Nanobody variants against a DUF86 domain-containing protein

The starting design was a 115-residue nanobody (VHH) that the model could not place with confidence on its target, a DUF86 domain-containing protein from Actinomycetes. All structures and binding outcomes here were computed, not measured.

Target sequence: MNQAGDSNQVQRTLKDILDFADEVDQYVIALGESNFHEHRPTEYVAEALLHRIGEAISRLPEDFTAAHPEVSWQKMKSMRNVVAHEYGFIDYHIVWRALSTKLPEDVAAIERILRHGDLSTPASP

Starting design: QLQLVESGGGLVQAGGSMRLSCAASRNIAGDLMGWHRQAPGKQRELVAKIFLTSPTYADSVKGRFTISRDNTKNTVYLQMNSLKVEDTAVYYCAALDPSTMDMYWGQGTQVTVSS

Predicted complex (target, then binder):
């Protein structure tokens, strides 16, 4: 894959992540914390969307993610594993806080990357 | 990074008591802490967890086990009373850092309950 192809793939992948995160906002966050706690299908929707986000992150070149530490790439991937595999251990309040506050911070950082058009590996912070 | 080191395991007769300790390498006041166990040939299962001041227990250990923590010592405890042969397992300390959503596991300590 050449340099132009890598940038196009990164752009598509970042847009996919933003689309899935927007669906988390629409179908999980917008319905409220009480619904998340009391409605098992909402938890399954969150898990599925986080899985898609994690898969998309895995498609990003490691040079790219390393160059953008302002996004918590590993945290986003970790959320899916916790929701899917550690639900009995983790409290729903912790998951809710991560989805309602931490995920939007990473979304904002990704949006800035796309606005600046910097899909290469800039200097490290 | 968070390192967890369990201690206190060993051999105990059924009906006896044992206290496990989990020493953490940093302050854990804000972490979700727990104990899991794994018997031979079985899946690892949650035994007890504590977030802030709120403990939760597996049904199989309710009334017999107590989780607690001393945040000044960065240590979590599992007091196990009225032990049964079925409690025989490797016991693992676990932590979830809610700021990163990372899970950390100790190496485990063997608890063997003899009949």
């Amino acid at each position: 894959m050449n340099q132009a192809g890598d940038s196009n793939q990164v752009q598509r992948t970042l847009k996919d992540i933003l689309d899935f995160a927007d669906e988390v906002d629409q179908y999980v966050i917008a319905l409220g914390e009480s619904n998340f706690h009391e409605h098992r299908p909402t938890e399954y929707v969150a898990e599925a969307l986080l899985h898609r986000i994690g898969e998309a992150i895995s498609r990003l070149p490691e040079d790219f993610t390393a160059a953008h530490p302002e996004v918590s790439w590993q945290k986003m991937k970790s959320m899916r594993n916790v929701v899917a595999h550690e639900y009995g251990f983790i409290d729903y309040h912790i998951v809710w806080r991560a989805l309602s506050t931490k995920l939007p911070e990473d979304v904002a950082a990704i949006e800035r990357i796309l606005r600046h058009g910097d899909l290469s590996t800039p200097a490290s912070p | 990074q968070l390192q967890l080191v369990e201690s206190g395991g060993g051999l105990v007769q059924a009906g006896g008591s044992m206290r496990l300790s989990c020493a953490a390498s940093r302050n854990i006041a804000g972490d979700l802490m727990g104990w899991h166990r794994q018997a031979p040939g079985k899946q690892r299962e949650l035994v007890a967890k504590i977030f802030l001041t709120s403990p939760t227990y597996a049904d199989s250990v309710k009334g017999r086990f107590t989780i607690s923590r001393d945040n000044t010592k960065n240590t979590v405890y599992l007091q196990m009373n009225s032990l049964k042969v079925e409690d025989t397992a490797v016991y693992y300390c676990a932590a979830l850092d809610p700021s990163t959503m990372d899970m950390y596991w100790g190496q485990g300590t063997q608890v063997t309950v003899s009949s």

Residues were numbered sequentially along each chain, not by an antibody scheme. Each mutant was made from the working design, meaning the best binder so far, and was compared with it.

What L32→Y in CDR1 produced was weaker predicted binding. The swap put a larger, aromatic side chain in place of leucine, but neither version had a reliable pose, so no contact could explain the difference. The starting design was kept.

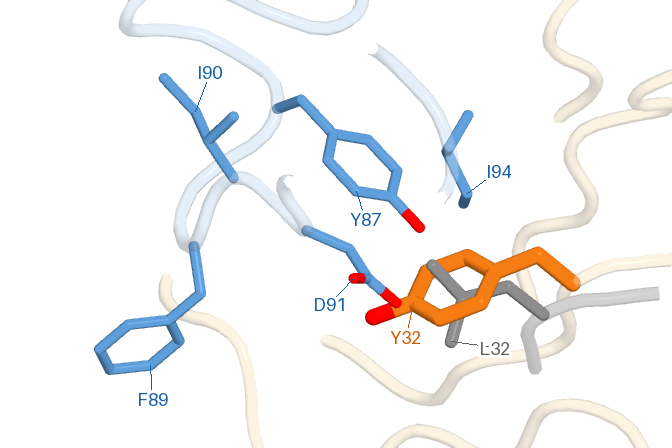
L32→Y beside target Y87, F89, I90, D91 and I94, with the old side chain gray, the new one orange and target residues blue. Dashes in these pictures mark polar contacts in a single prediction; the text follows the consensus of the predictions, so the two can differ.

Applied to this binder, F51→Y/S99→D/T100→W was predicted to benefit binding. The nanobody now took up a defined position. In CDR2, Y51 lay against target D91 and I94. In CDR3, D99 formed a salt bridge with target R97 and touched K102, while W100 rested on target S72, K75, M79 and K102. An acid plausibly suited those basic neighbours, but the swaps came together and none could take the credit alone. This mutant became the working design.

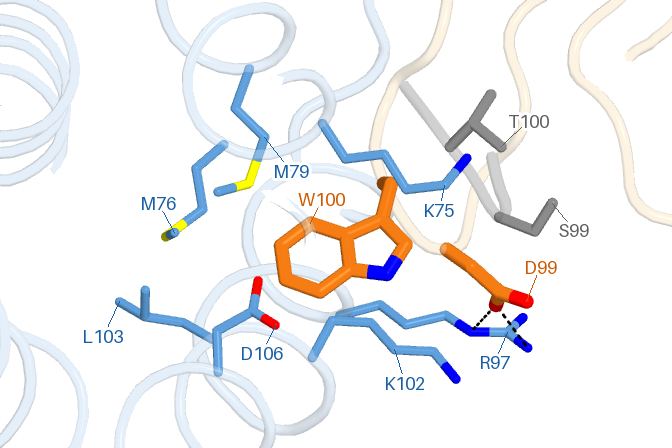
T100→W and S99→D with target K75, M79, R97 and K102 among the residues shown.

Per the model, P98→V in CDR3 probably lowered affinity. Valine met target I94 as proline had, but binder R44 lost its salt bridge to target E86, and binder Y51 lost touch with target D91. Proline restricts the backbone and may have held the loop in a shape that served the wider interface. It was retained.

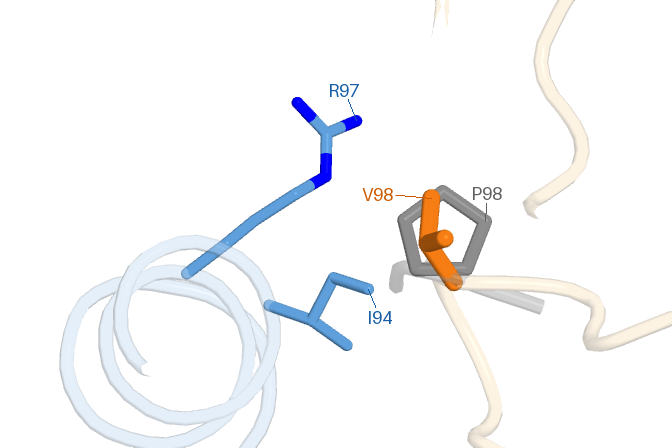
P98→V near target I94 and R97.

With L32→G, binding was expected to be compromised. Leucine had nestled against target F89, I90 and I94, whereas glycine, having no side chain, only grazed F89 and I94. Binder K49 also lost its hydrogen bond to the backbone of target F89. New contacts from binder Y51 to target H93 and from binder L96 to target F89 apparently did not make up for this.

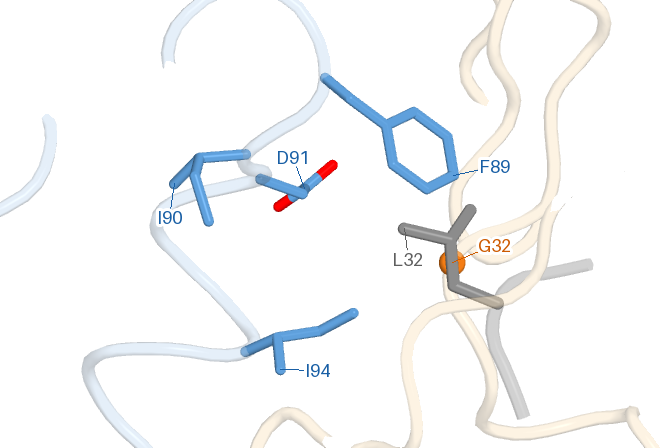
L32→G with target F89, I90, D91 and I94.

In terms of predicted binding, K49→V in CDR2 was a large step backward from the working design. Lysine had hydrogen-bonded to the backbone of target loop residues G88 and F89 while lying against F89. Valine has neither that reach nor an amino group to offer backbone carbonyls, which may explain why the mutant had no dependable pose.

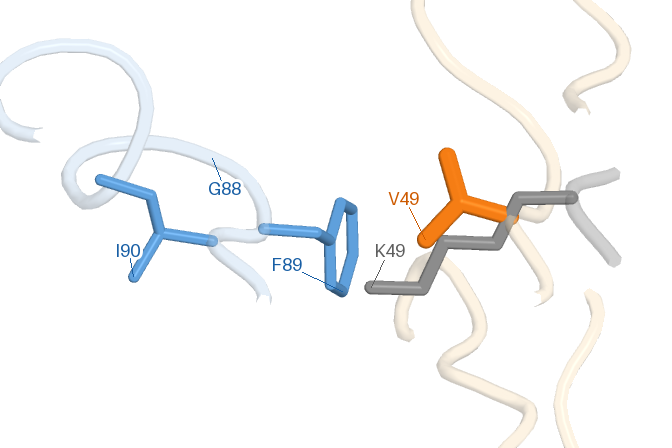
K49→V next to target G88, F89 and I90.

The swap Y51→S gave weaker modelled binding. Tyrosine had covered target D91 and I94, while serine kept no lasting contact with the target. A hydroxyl on a short side chain seemed no substitute for the broad ring.

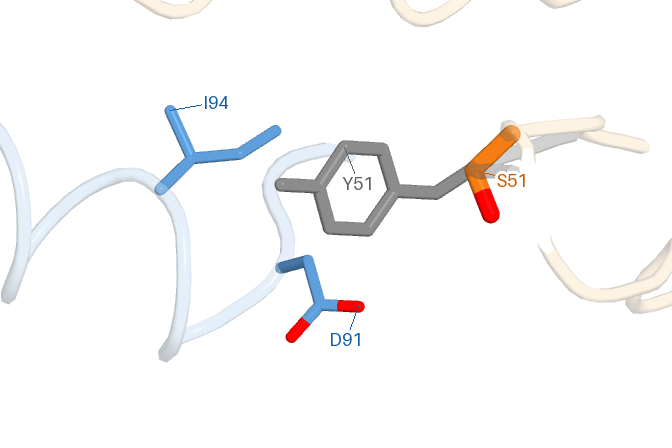
Y51→S beside target D91 and I94.

Applied to the working design, K49→S was predicted to be highly detrimental. The complex again became uncertain. Serine can form hydrogen bonds, but it was probably too short to reach the target backbone at G88 and F89, so polarity alone did not appear to replace lysine.

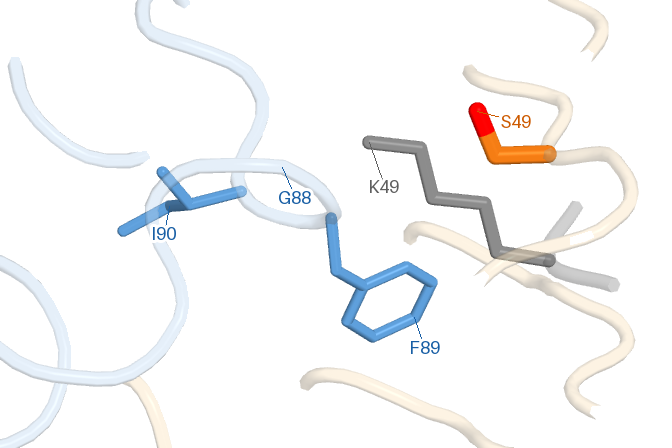
K49→S with target G88, F89 and I90.

According to the model, D99→M probably reduced affinity. Aspartate had paired with target R97 and touched K102, and with uncharged methionine the binder could not be placed reliably. This suggested that a short acid suited that basic patch better than a long hydrophobic chain.

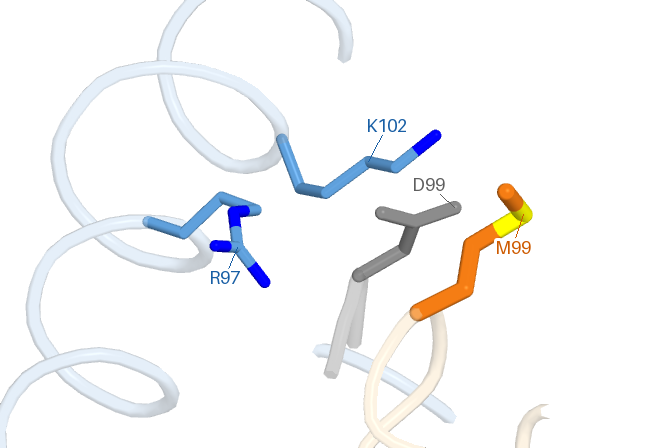
D99→M near target R97 and K102.

With L96→F in CDR3, the prediction was that binding would suffer. Phenylalanine met the same target residues as leucine: V82, I90 and I94. Salt bridges appeared from binder K49 to target D91 and from binder D99 to target K102, but binder R44, Y51 and P98 lost their respective contacts with target E86, D91 and I94. The bulkier ring may have shifted the binder at a cost that the new charge pairs did not repay.

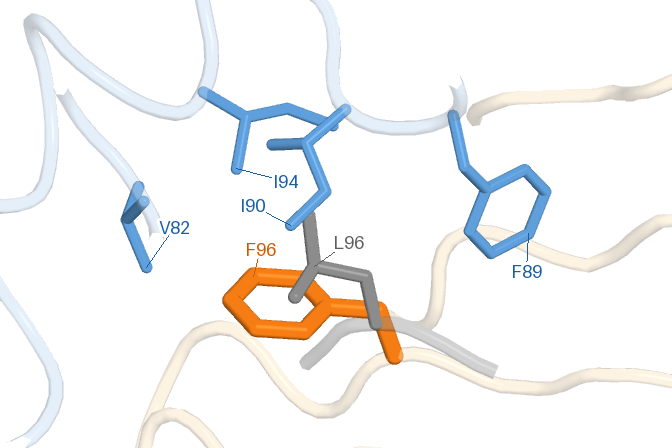
L96→F among target V82, F89, I90 and I94.

In computed binding, D102→S in CDR3 was neither a clear gain nor a clear loss. Aspartate had formed a salt bridge with target K75, and serine made no persistent contact. The bridge seemed to contribute little, as is common when water competes for charged groups. The working design kept D102.

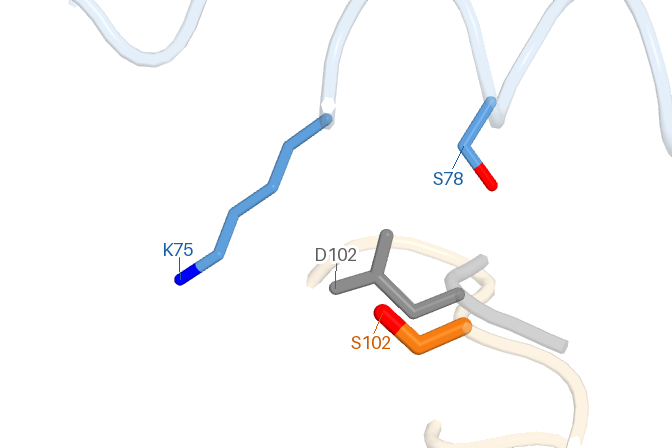
D102→S beside target K75 and S78.

What Y51→N produced in the model was looser binding. Asparagine only brushed target D91 and gave up the contact with target I94, although binder L96 picked up target F89. Like serine, it probably offered too little surface to stand in for tyrosine.

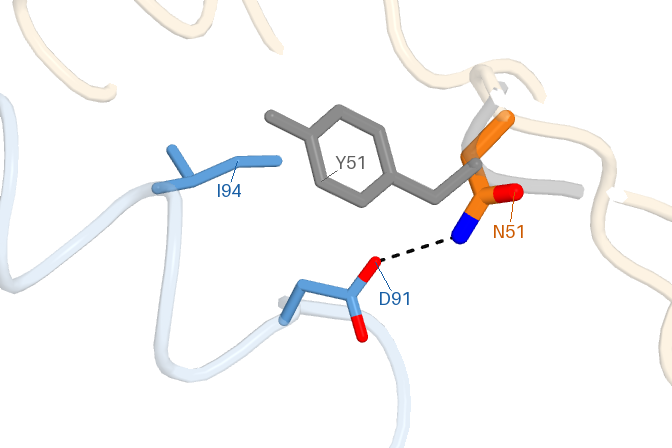
Y51→N with target D91 and I94.

In this binder, P98→I was predicted to harm binding. Isoleucine still touched target I94, but binder L32 came away from target I90 and I94, and binder Y51 from target D91. As with valine, the local contact survived while others were lost, consistent with proline shaping the loop.

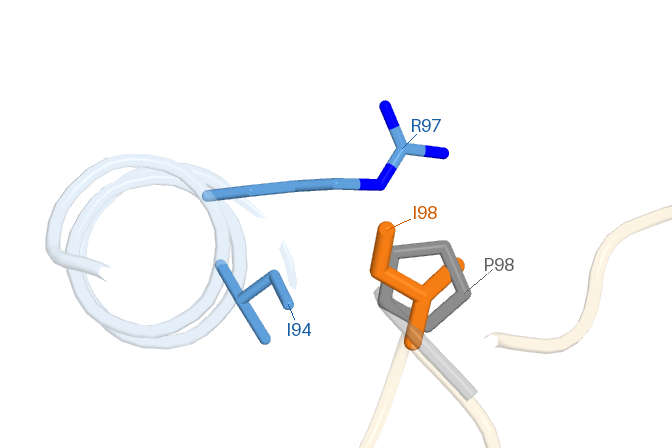
P98→I next to target I94 and R97.

Per the model, Y51→H probably cost affinity. Histidine held no stable contact where tyrosine had met target D91 and I94, though binder L96 again gained target F89. Aromatic character alone seemed insufficient, perhaps because this ring is smaller and more polar.

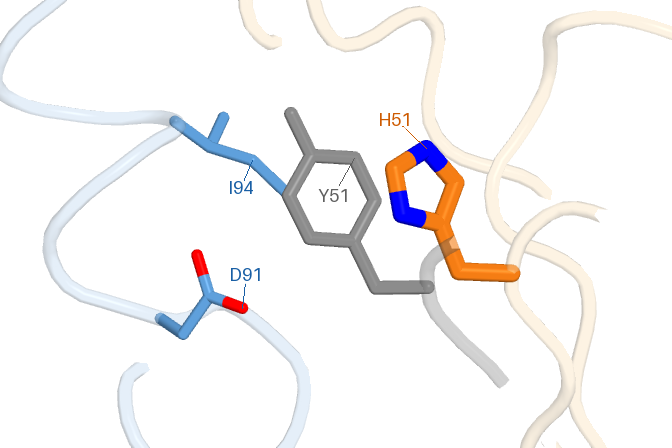
Y51→H near target D91 and I94.

With L32→M, binding was expected to be severely compromised. Leucine had fitted against target F89, I90 and I94, but methionine left the pose unresolved. Both are hydrophobic and similar in size, so the branched, less flexible shape of leucine may have mattered. That reading also fitted the losses with tyrosine and glycine.

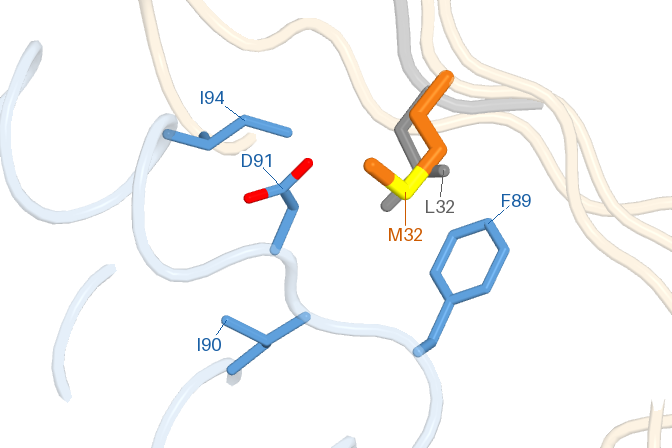
L32→M beside target F89, I90, D91 and I94.

In terms of predicted binding, M101→F in CDR3 was a large improvement over the working design. Methionine had touched target M79, I94, V95 and A98. Phenylalanine kept all but V95 and added target S78, V82 and I90, so its rigid ring probably filled this mostly helical, hydrophobic site more completely. The gain came even though binder W100 lost target S72 and K102, and binder D102 lost its bridge to target K75. The swap was carried forward.

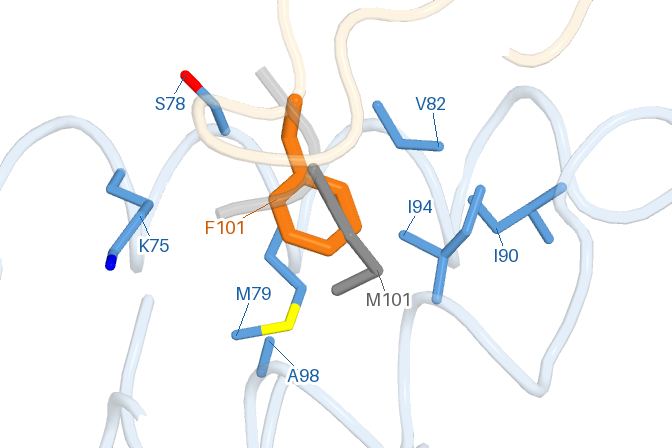
M101→F among target S78, M79, V82, I90, I94 and A98.

The swap W100→T, a return to the starting residue, produced tighter predicted binding. Tryptophan had by then been resting only on target K75, and threonine just skimmed target K75 and S78. However, binder D99 gained a backbone hydrogen bond to target K75, and binder F101 reached target V95. The smaller side chain may have let its neighbours settle closer. This mutant became the working design.

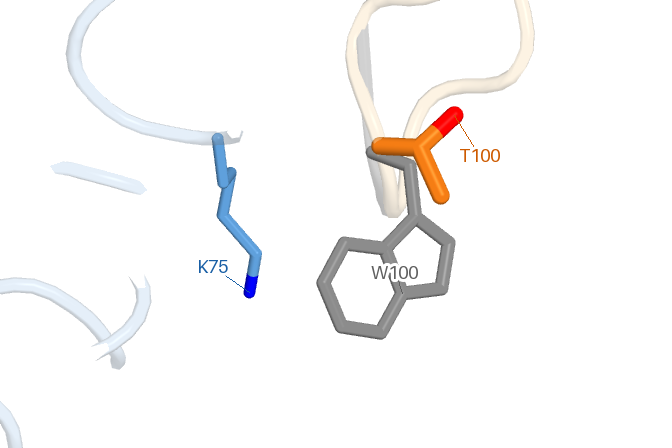
W100→T next to target K75.

Applied together, A29→E/L32→M/F101→M was predicted to be strongly detrimental, and it left no trustworthy pose. A29 in CDR1 had made no regular contact, whereas L32 had lain against target F89, I90, D91 and I94, and F101 had spanned the hydrophobic site. Methionine had already fared much worse at both 32 and 101 in single comparisons, making those swaps the likely causes. The effect of glutamate could not be separated from theirs.

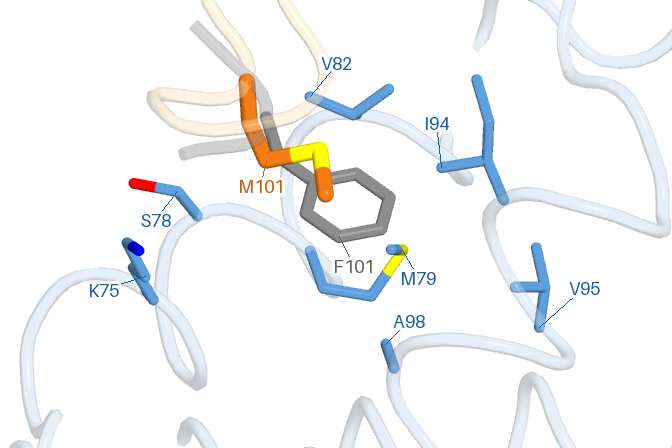
F101→M with target K75, S78, M79, V82, I94, V95 and A98.

The best design overall was the starting nanobody with F51→Y/S99→D/M101→F. Its predicted binding was far better than that of the start, and its interface was modelled with confidence.

Final design: QLQLVESGGGLVQAGGSMRLSCAASRNIAGDLMGWHRQAPGKQRELVAKIYLTSPTYADSVKGRFTISRDNTKNTVYLQMNSLKVEDTAVYYCAALDPDTFDMYWGQGTQVTVSS

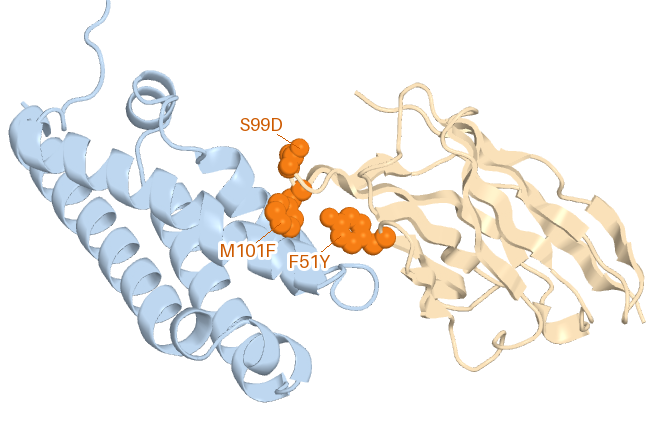
The whole final complex, with the target pale blue, the binder pale orange and the side chains that differ from the start as orange spheres.

Against this target, the predictions favored a binder that covered both the helical surface around target M79, V82, I94, V95 and A98 and the loop at G88 to D91. On the binder, that called for phenylalanine at 101 to span the hydrophobic site, leucines at 32 and 96 around target I90, and tyrosine at 51 and proline at 98 against target I94. It also called for lysine at 49, which in the final complex hydrogen-bonded to the backbone of target G88, F89 and I90. Binder H36, A94 and M103 added contacts around target F89 but were never varied. Aspartate was preferred to methionine at 99, although its final contact was the backbone hydrogen bond to target K75 and not the earlier salt bridge.

The predictions disfavored shortening binder K49, putting smaller polar residues at 51, replacing P98 with branched side chains, enlarging L96, and exchanging L32 even for the similar methionine. With F101 present, threonine served better than bulky tryptophan at 100. Salt bridges alone were a poor guide, and close hydrophobic fit together with hydrogen bonds to the target loop appeared to matter more.